Client: What is the target?

Consultant: AseR, a helix-turn-helix transcriptional repressor from Bacillota. The site is a mostly helical surface with adjoining loops and strands.

Client: The target sequence is MVPVESSPSAKVNGDMAAAFKALSDGTRLGVLRMLTSGELCACELLEGFHISQPTLSYHMNMLCGAGLVNARRDGAWVHYSLNRERLRAVRAQLDEIIDDNGSNGDDHKWCCSGGSMTSC

The starting binder, a 63-residue minibinder, is SPPMDFDKYAKDYLPVYLAKKEENGGDEAATIAELKKNFIEYGNYDMTDEDFDELMKRVVALA

Consultant: Every structure and binding outcome here is predicted by computation, not measured. Substitutions are always in the binder, and each mutant is compared with the parent, the best design so far.

Client: Does lysine 20 to methionine, with glycine 43 to alanine, enhance binding?

Consultant: No, predicted binding is about unaltered. The starting design has no reliable placement on the target. In the mutant, Met20 in helix 1 touches target Tyr58 and the backbone of Ala43 hydrogen-bonds to target Gln53, but neither substitution is kept.

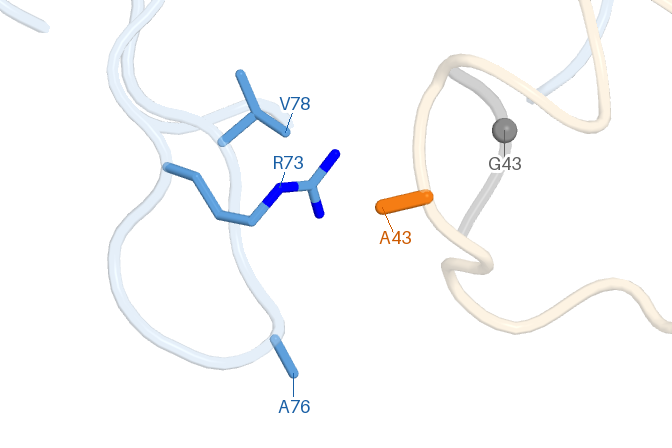
Glycine 43 to alanine near target Arg73, Ala76 and Val78, with the old side chain gray, the new one orange and target residues blue. Here and below, any dashes link polar atoms that lie close in one sampled model; only those that persist from model to model count as bonds in the text.

Client: Would aspartate 12 to asparagine, with phenylalanine 52 to methionine, beat the parent?

Consultant: Probably not; it is predicted to fall short. Helix 1 loses a charge and helix 3 an aromatic ring. Neither design docks convincingly, so contacts cannot explain the difference.

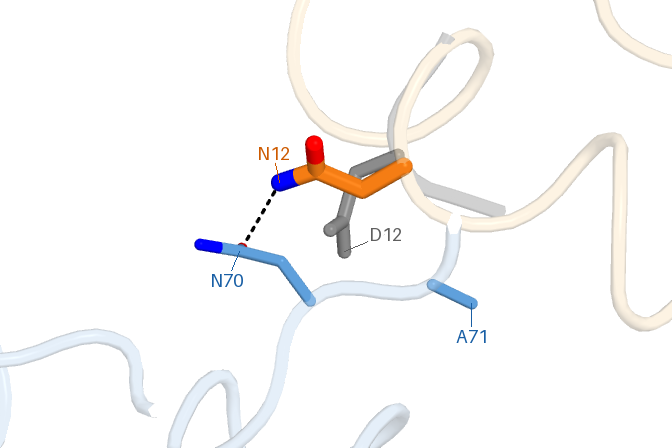
Aspartate 12 to asparagine, with target Asn70 and Ala71.

Client: Which way does alanine 19 to glutamate move binding?

Consultant: Upward: predicted binding improves, and this becomes the parent. The binder now settles into a defined pose, yet Glu19, in helix 1, has no consistent target partner. Any benefit may be indirect.

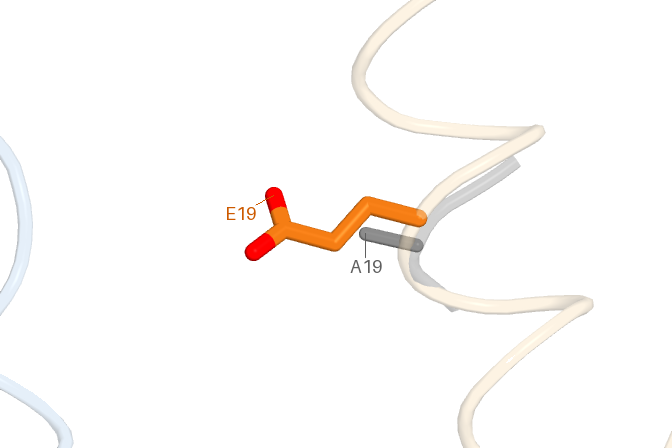
Alanine 19 to glutamate, with no target residue close enough to draw.

Client: Is the mutant with tyrosine 13 to glutamate, valine 16 to alanine and leucine 35 to lysine worse than the parent?

Consultant: Yes, far worse in the prediction. In the parent, Tyr13 rests on target Pro54 and Thr55, while Val16 and Leu35, from helices 1 and 2, meet target Tyr58. The mutant has no dependable pose. Making these nonpolar contacts smaller or charged plausibly dismantles the patch, though no single substitution can be blamed.

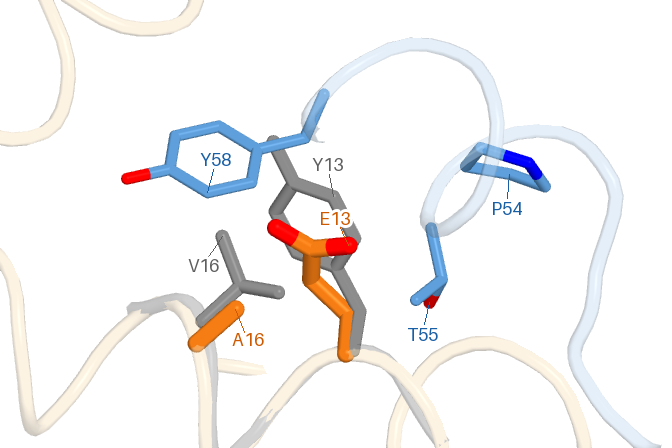
Tyrosine 13 to glutamate and valine 16 to alanine, with target Pro54, Thr55 and Tyr58.

Client: Does glutamate 41 to lysine make a better binder?

Consultant: No, a poorer one is predicted. Either residue, in helix 2, hydrogen-bonds to target Arg73 through its backbone, but binder Asp12 stops packing against target Ile51. A positive charge may be less welcome near the arginine.

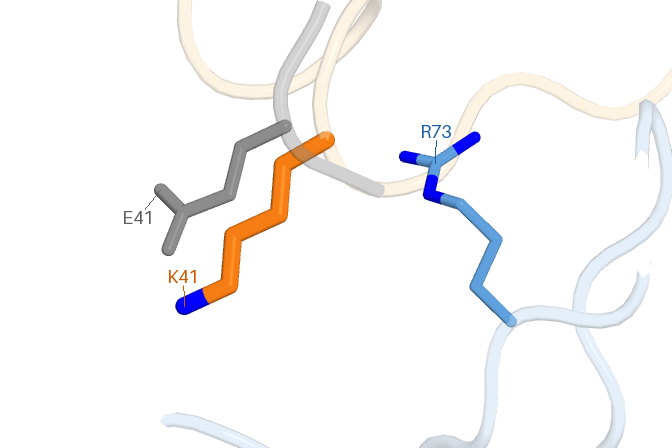
Glutamate 41 to lysine, with target Arg73.

Client: True or false: tyrosine 42 to arginine changes binding very little.

Consultant: False; predicted binding deteriorates. Tyr42, in helix 2, lies against target Asn61 and Cys64, and with arginine the placement becomes uncertain. A long, positive side chain may sit badly so near target Arg73.

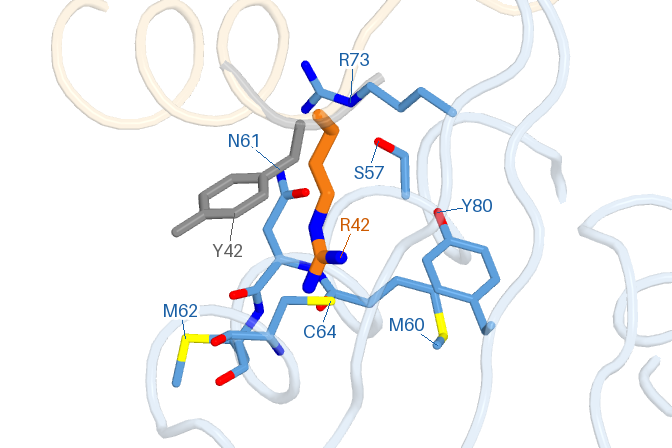
Tyrosine 42 to arginine, with target residues including Asn61, Cys64 and Arg73.

Client: Does aspartate 12 to leucine enhance binding?

Consultant: No, it sharply reduces predicted binding. Asp12 packs against target Ile51 and Ser52, and hydrogen-bonds to the Ser52 backbone and the side chains of Ser52 and Thr55. Leucine is similar in shape but cannot accept those bonds, which probably explains why the pose is lost.

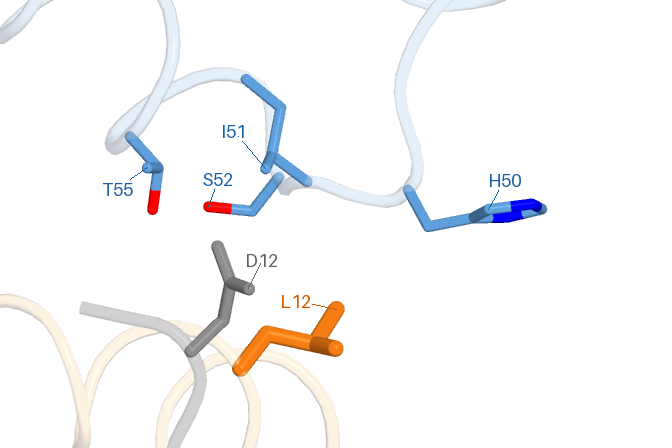
Aspartate 12 to leucine, with target His50, Ile51, Ser52 and Thr55.

Client: Would aspartate 12 to histidine, glutamate 23 to methionine and phenylalanine 39 to tyrosine together beat the parent?

Consultant: Probably not; they are predicted to fall far short, with no settled pose. The mutant gives up both the Asp12 network and the salt bridge from Glu23, in helix 1, to target Lys21. Phe39, in helix 2, only grazes target Asn61 in the parent. The lost carboxylates are the likelier causes, but the effects are not separated.

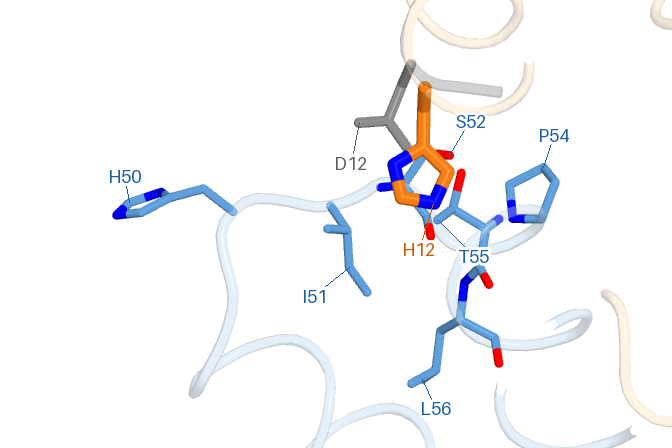
Aspartate 12 to histidine, with target residues including Ile51, Ser52 and Thr55.

Client: In which direction does tyrosine 13 to histidine take binding?

Consultant: Downward: predicted binding deteriorates, and the docking becomes unreliable. Histidine's smaller, more polar ring presumably covers target Pro54 and Thr55 less well than tyrosine's.

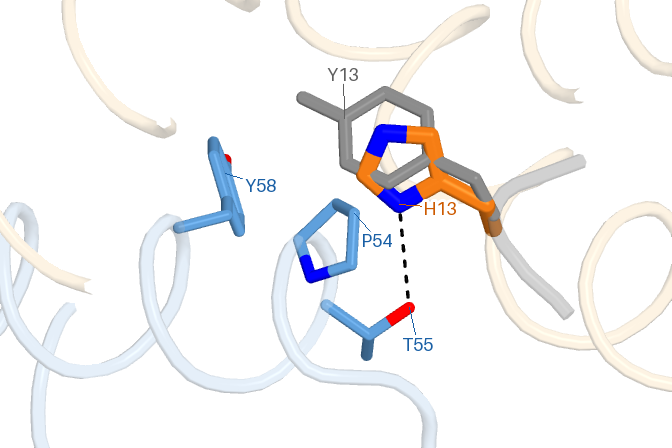
Tyrosine 13 to histidine, with target Pro54, Thr55 and Tyr58.

Client: Is aspartate 12 to threonine worse than the parent?

Consultant: Yes, it is predicted to be much worse, without a clear pose. Threonine can hydrogen-bond, so polarity alone seems insufficient. Aspartate's two charged oxygens appear especially suited to target Ser52 and Thr55, where a loop runs into a helix.

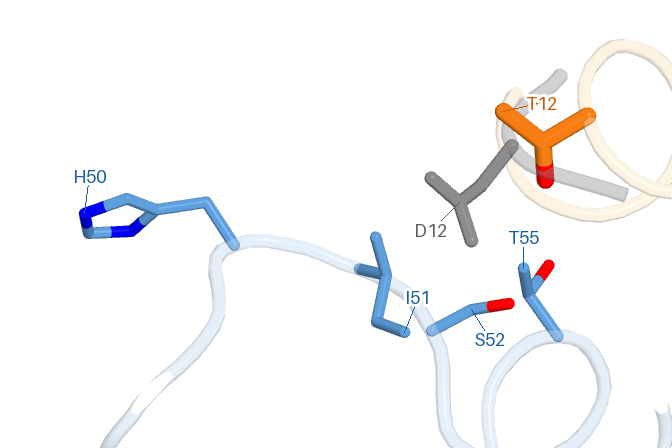
Aspartate 12 to threonine, with target His50, Ile51, Ser52 and Thr55.

Client: Does tyrosine 9 to aspartate give a better binder?

Consultant: Yes, it is predicted to be better, and becomes the parent. Both residues, in helix 1, touch target Ser52 and Pro54, but the pose shifts and binder Tyr13 gains contact with target Tyr58. The shorter side chain may let the helix seat more snugly.

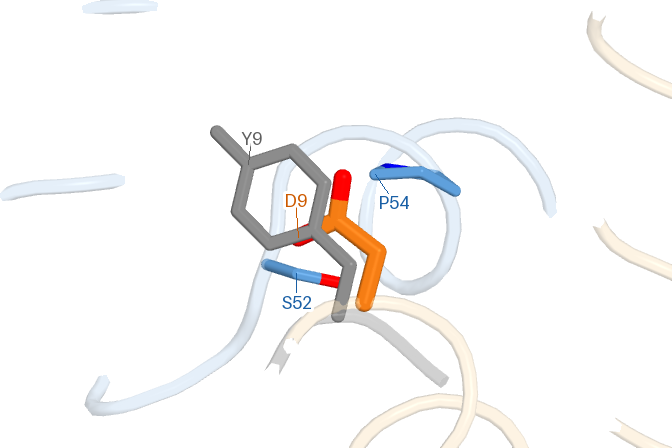
Tyrosine 9 to aspartate, with target Ser52 and Pro54.

Client: True or false: asparagine 38 to glutamine, isoleucine 40 to leucine and asparagine 44 to glycine together change binding very little.

Consultant: False; predicted binding improves, and all three carry forward. In helix 2, Gln38 still packs against target Tyr58 and Asn61 but lacks Asn38's hydrogen bonds to Asn61, while position 40 has no regular partner either way. Loop residue Asn44 brushes several target residues, and Gly44 only Ser57. Nearby, the Gly43 backbone now hydrogen-bonds to target Ser57, and Tyr45 meets target Ala42 and Leu56. Glycine may free the loop to fit, though its share is not isolated.

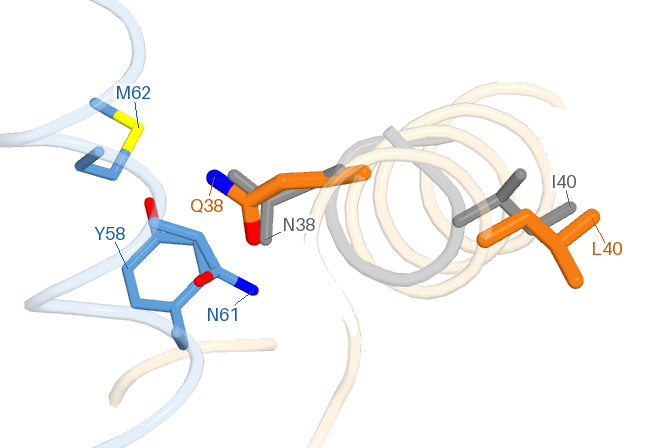
Asparagine 38 to glutamine and isoleucine 40 to leucine, with target Tyr58, Asn61 and Met62.

Client: Does glutamate 23 to aspartate, with methionine 47 to tryptophan, enhance binding?

Consultant: No, predicted binding falls steeply. Asp23 keeps the salt bridge to target Lys21, and Trp47 adds target Gln53 to methionine's contact with Pro54. Helix 1 even gains hydrogen bonds. However, Gly43 and Tyr45 lose the contacts just described, so the bulky ring may displace its own loop, although Asp23 could contribute.

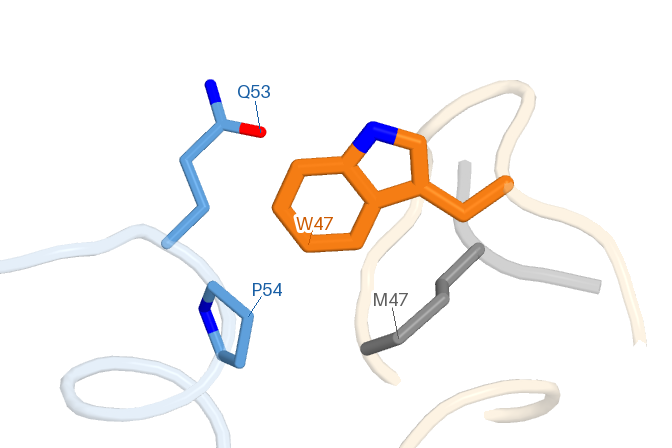
Methionine 47 to tryptophan, with target Gln53 and Pro54.

Client: Would phenylalanine 52 to tyrosine beat the parent?

Consultant: Probably not; the prediction is weaker. Phe52 has no stable target contact here, whereas Tyr52 reaches target Pro54 and the Met47 backbone bonds to target Gln53. Binder Glu19 also escapes the like charge of target Asp25. Binder Tyr45 leaves target Val78, but overall the contacts do not explain the decline.

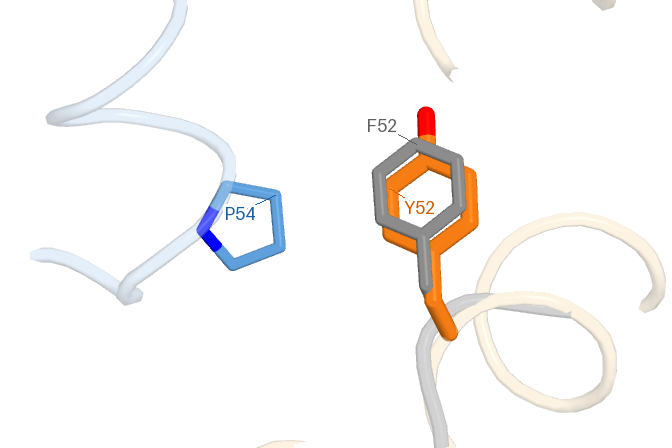
Phenylalanine 52 to tyrosine, with target Pro54.

Client: Which way do tyrosine 42 to serine and leucine 55 to valine move binding?

Consultant: Upward: predicted binding improves, giving a new parent. Tyr42 lies against target Asn61 and Gly65; Ser42 instead hydrogen-bonds to target Ser57 and, through its backbone, Arg73. Val55, in helix 3, gives up leucine's contact with target Pro54. The pose shifts: Gln38 leaves target Tyr58 and takes over from Gly43 in bonding to Ser57, Phe39 meets target Gln53, and Glu19 moves clear of target Asp25. The smaller side chains may jointly allow this reseating.

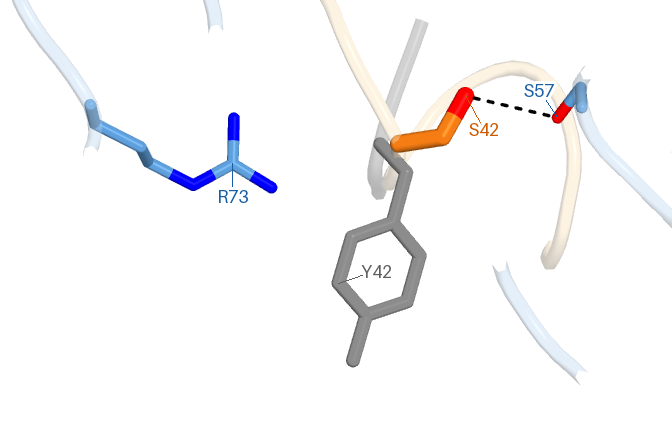
Tyrosine 42 to serine, with target Ser57 and Arg73.

Client: Is the mutant with glutamine 38 to asparagine, glutamate 41 to lysine and serine 42 to tyrosine worse than the parent?

Consultant: Yes, it is predicted to be worse. Asn38 bonds to target Asn61 instead of Ser57, and Lys41 keeps the backbone bond to target Arg73. Tyr42 spreads over target Met60, Asn61, Cys64 and Ala71, holding Ser57 only through its backbone. Binder Leu35, Phe39 and Tyr45 each lose a partner, although Tyr45 and Met47 find others. The added packing may not repay the lost side-chain bonds to Ser57, and Lys41 is unfavorable alone in an earlier parent.

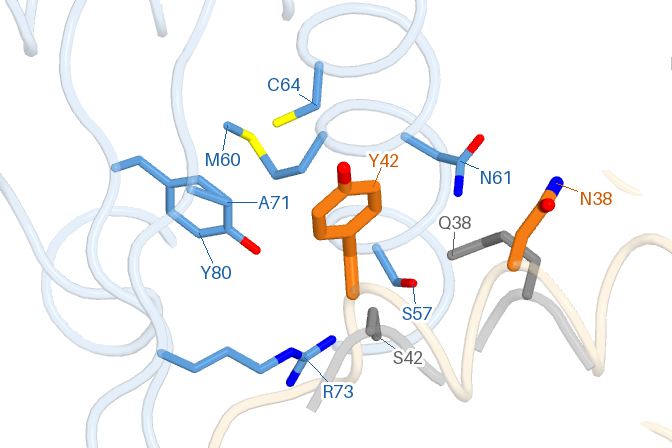
Serine 42 to tyrosine and glutamine 38 to asparagine, with target residues including Ser57, Met60, Asn61 and Cys64.

Client: Does methionine 4 to isoleucine make a better binder?

Consultant: No, the two are predicted to be on par, so the parent stays. Met4, in the opening loop, just skims target Gln53, and Ile4 makes no lasting contact. Little seems at stake there.

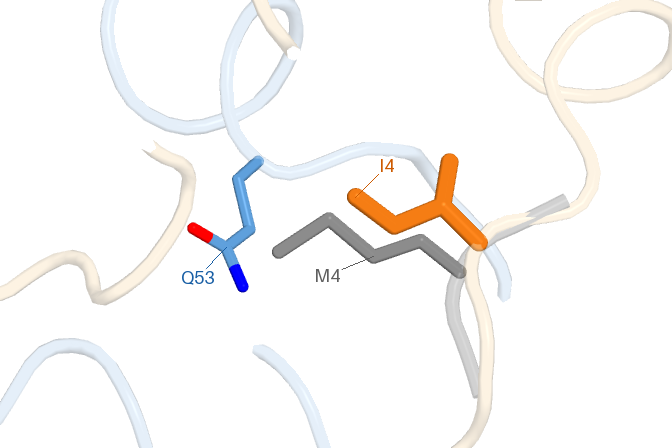
Methionine 4 to isoleucine, with target Gln53.

Client: True or false: aspartate 9 to valine, phenylalanine 39 to threonine and glutamate 41 to glutamine together change binding very little.

Consultant: False; predicted binding deteriorates greatly. Val9 keeps target Ser52 and adds Pro54. Phe39 covers target Gln53, Pro54 and Ser57, whereas Thr39 packs only against Pro54, with a backbone bond to Ser57. Gln41 loses the bond to target Arg73, and binder Gln38 trades its Ser57 bonds for a backbone bond to target Asn61. Helix 2 seems to lose its footing, though the blame cannot be divided.

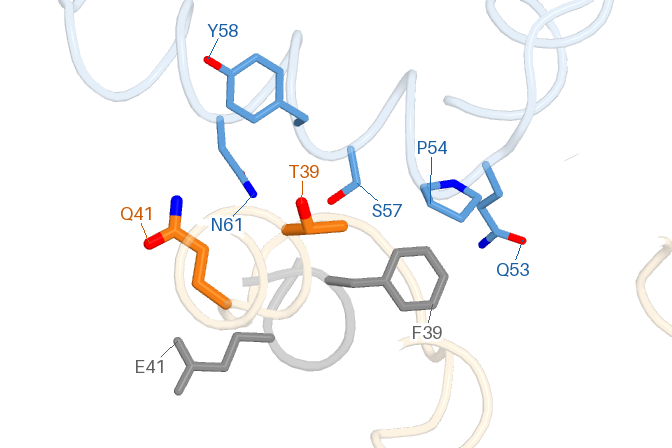
Phenylalanine 39 to threonine and glutamate 41 to glutamine, with target Gln53, Pro54, Ser57, Tyr58 and Asn61.

Client: Does aspartate 46 to glutamate enhance binding?

Consultant: No, predicted binding is essentially unaltered, and the substitution is not kept. Asp46, in the loop, hydrogen-bonds to target Gln53 through both backbone and side chain. Glu46 keeps only the backbone bond, suggesting the other is dispensable.

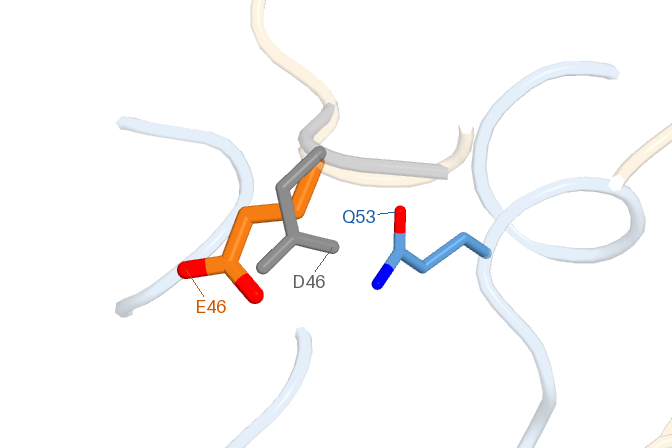
Aspartate 46 to glutamate, with target Gln53.

Client: Which design is best overall?

Consultant: The one carrying Asp9, Glu19, Gln38, Leu40, Ser42, Gly44 and Val55. It is predicted to bind far better than the starting design, with a confidently modelled interface.

Its sequence is SPPMDFDKDAKDYLPVYLEKKEENGGDEAATIAELKKQFLESGGYDMTDEDFDEVMKRVVALA

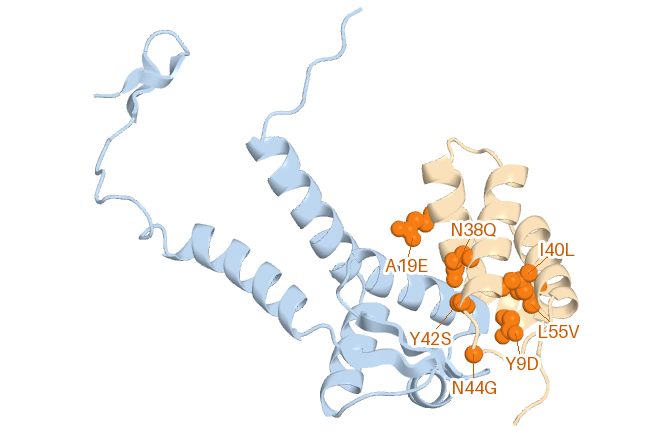
The final complex, with the target pale blue, the binder pale orange and side chains that differ from the start as orange spheres.

Client: What does this target want from a binder?

Consultant: On helix 1, the predictions favor Asp12 bonding to target Ser52 and Thr55, tyrosine at 13 over target Pro54, and an acidic residue at 23 facing target Lys21. Aspartate is preferred to tyrosine at 9, and glutamate to alanine at 19. Nonpolar Val16 and Leu35 cover target Tyr58.

On helix 2, they favor Gln38 and a small Ser42 bonding to target Ser57, an aromatic Phe39 across target Gln53 and Pro54, and Glu41 with its backbone at target Arg73. Beyond Gly44, Tyr45, Asp46 and Met47 gather around target Gln53, and Phe52 meets target Pro54. Several of these preferences rest on combined substitutions and are less certain.

The predictions argue against replacing Asp12 or Tyr13, positive charges at 41 or 42, tyrosine at 52 and, tentatively, tryptophan at 47. Extra contact is no sure gain, especially when it disturbs neighboring contacts.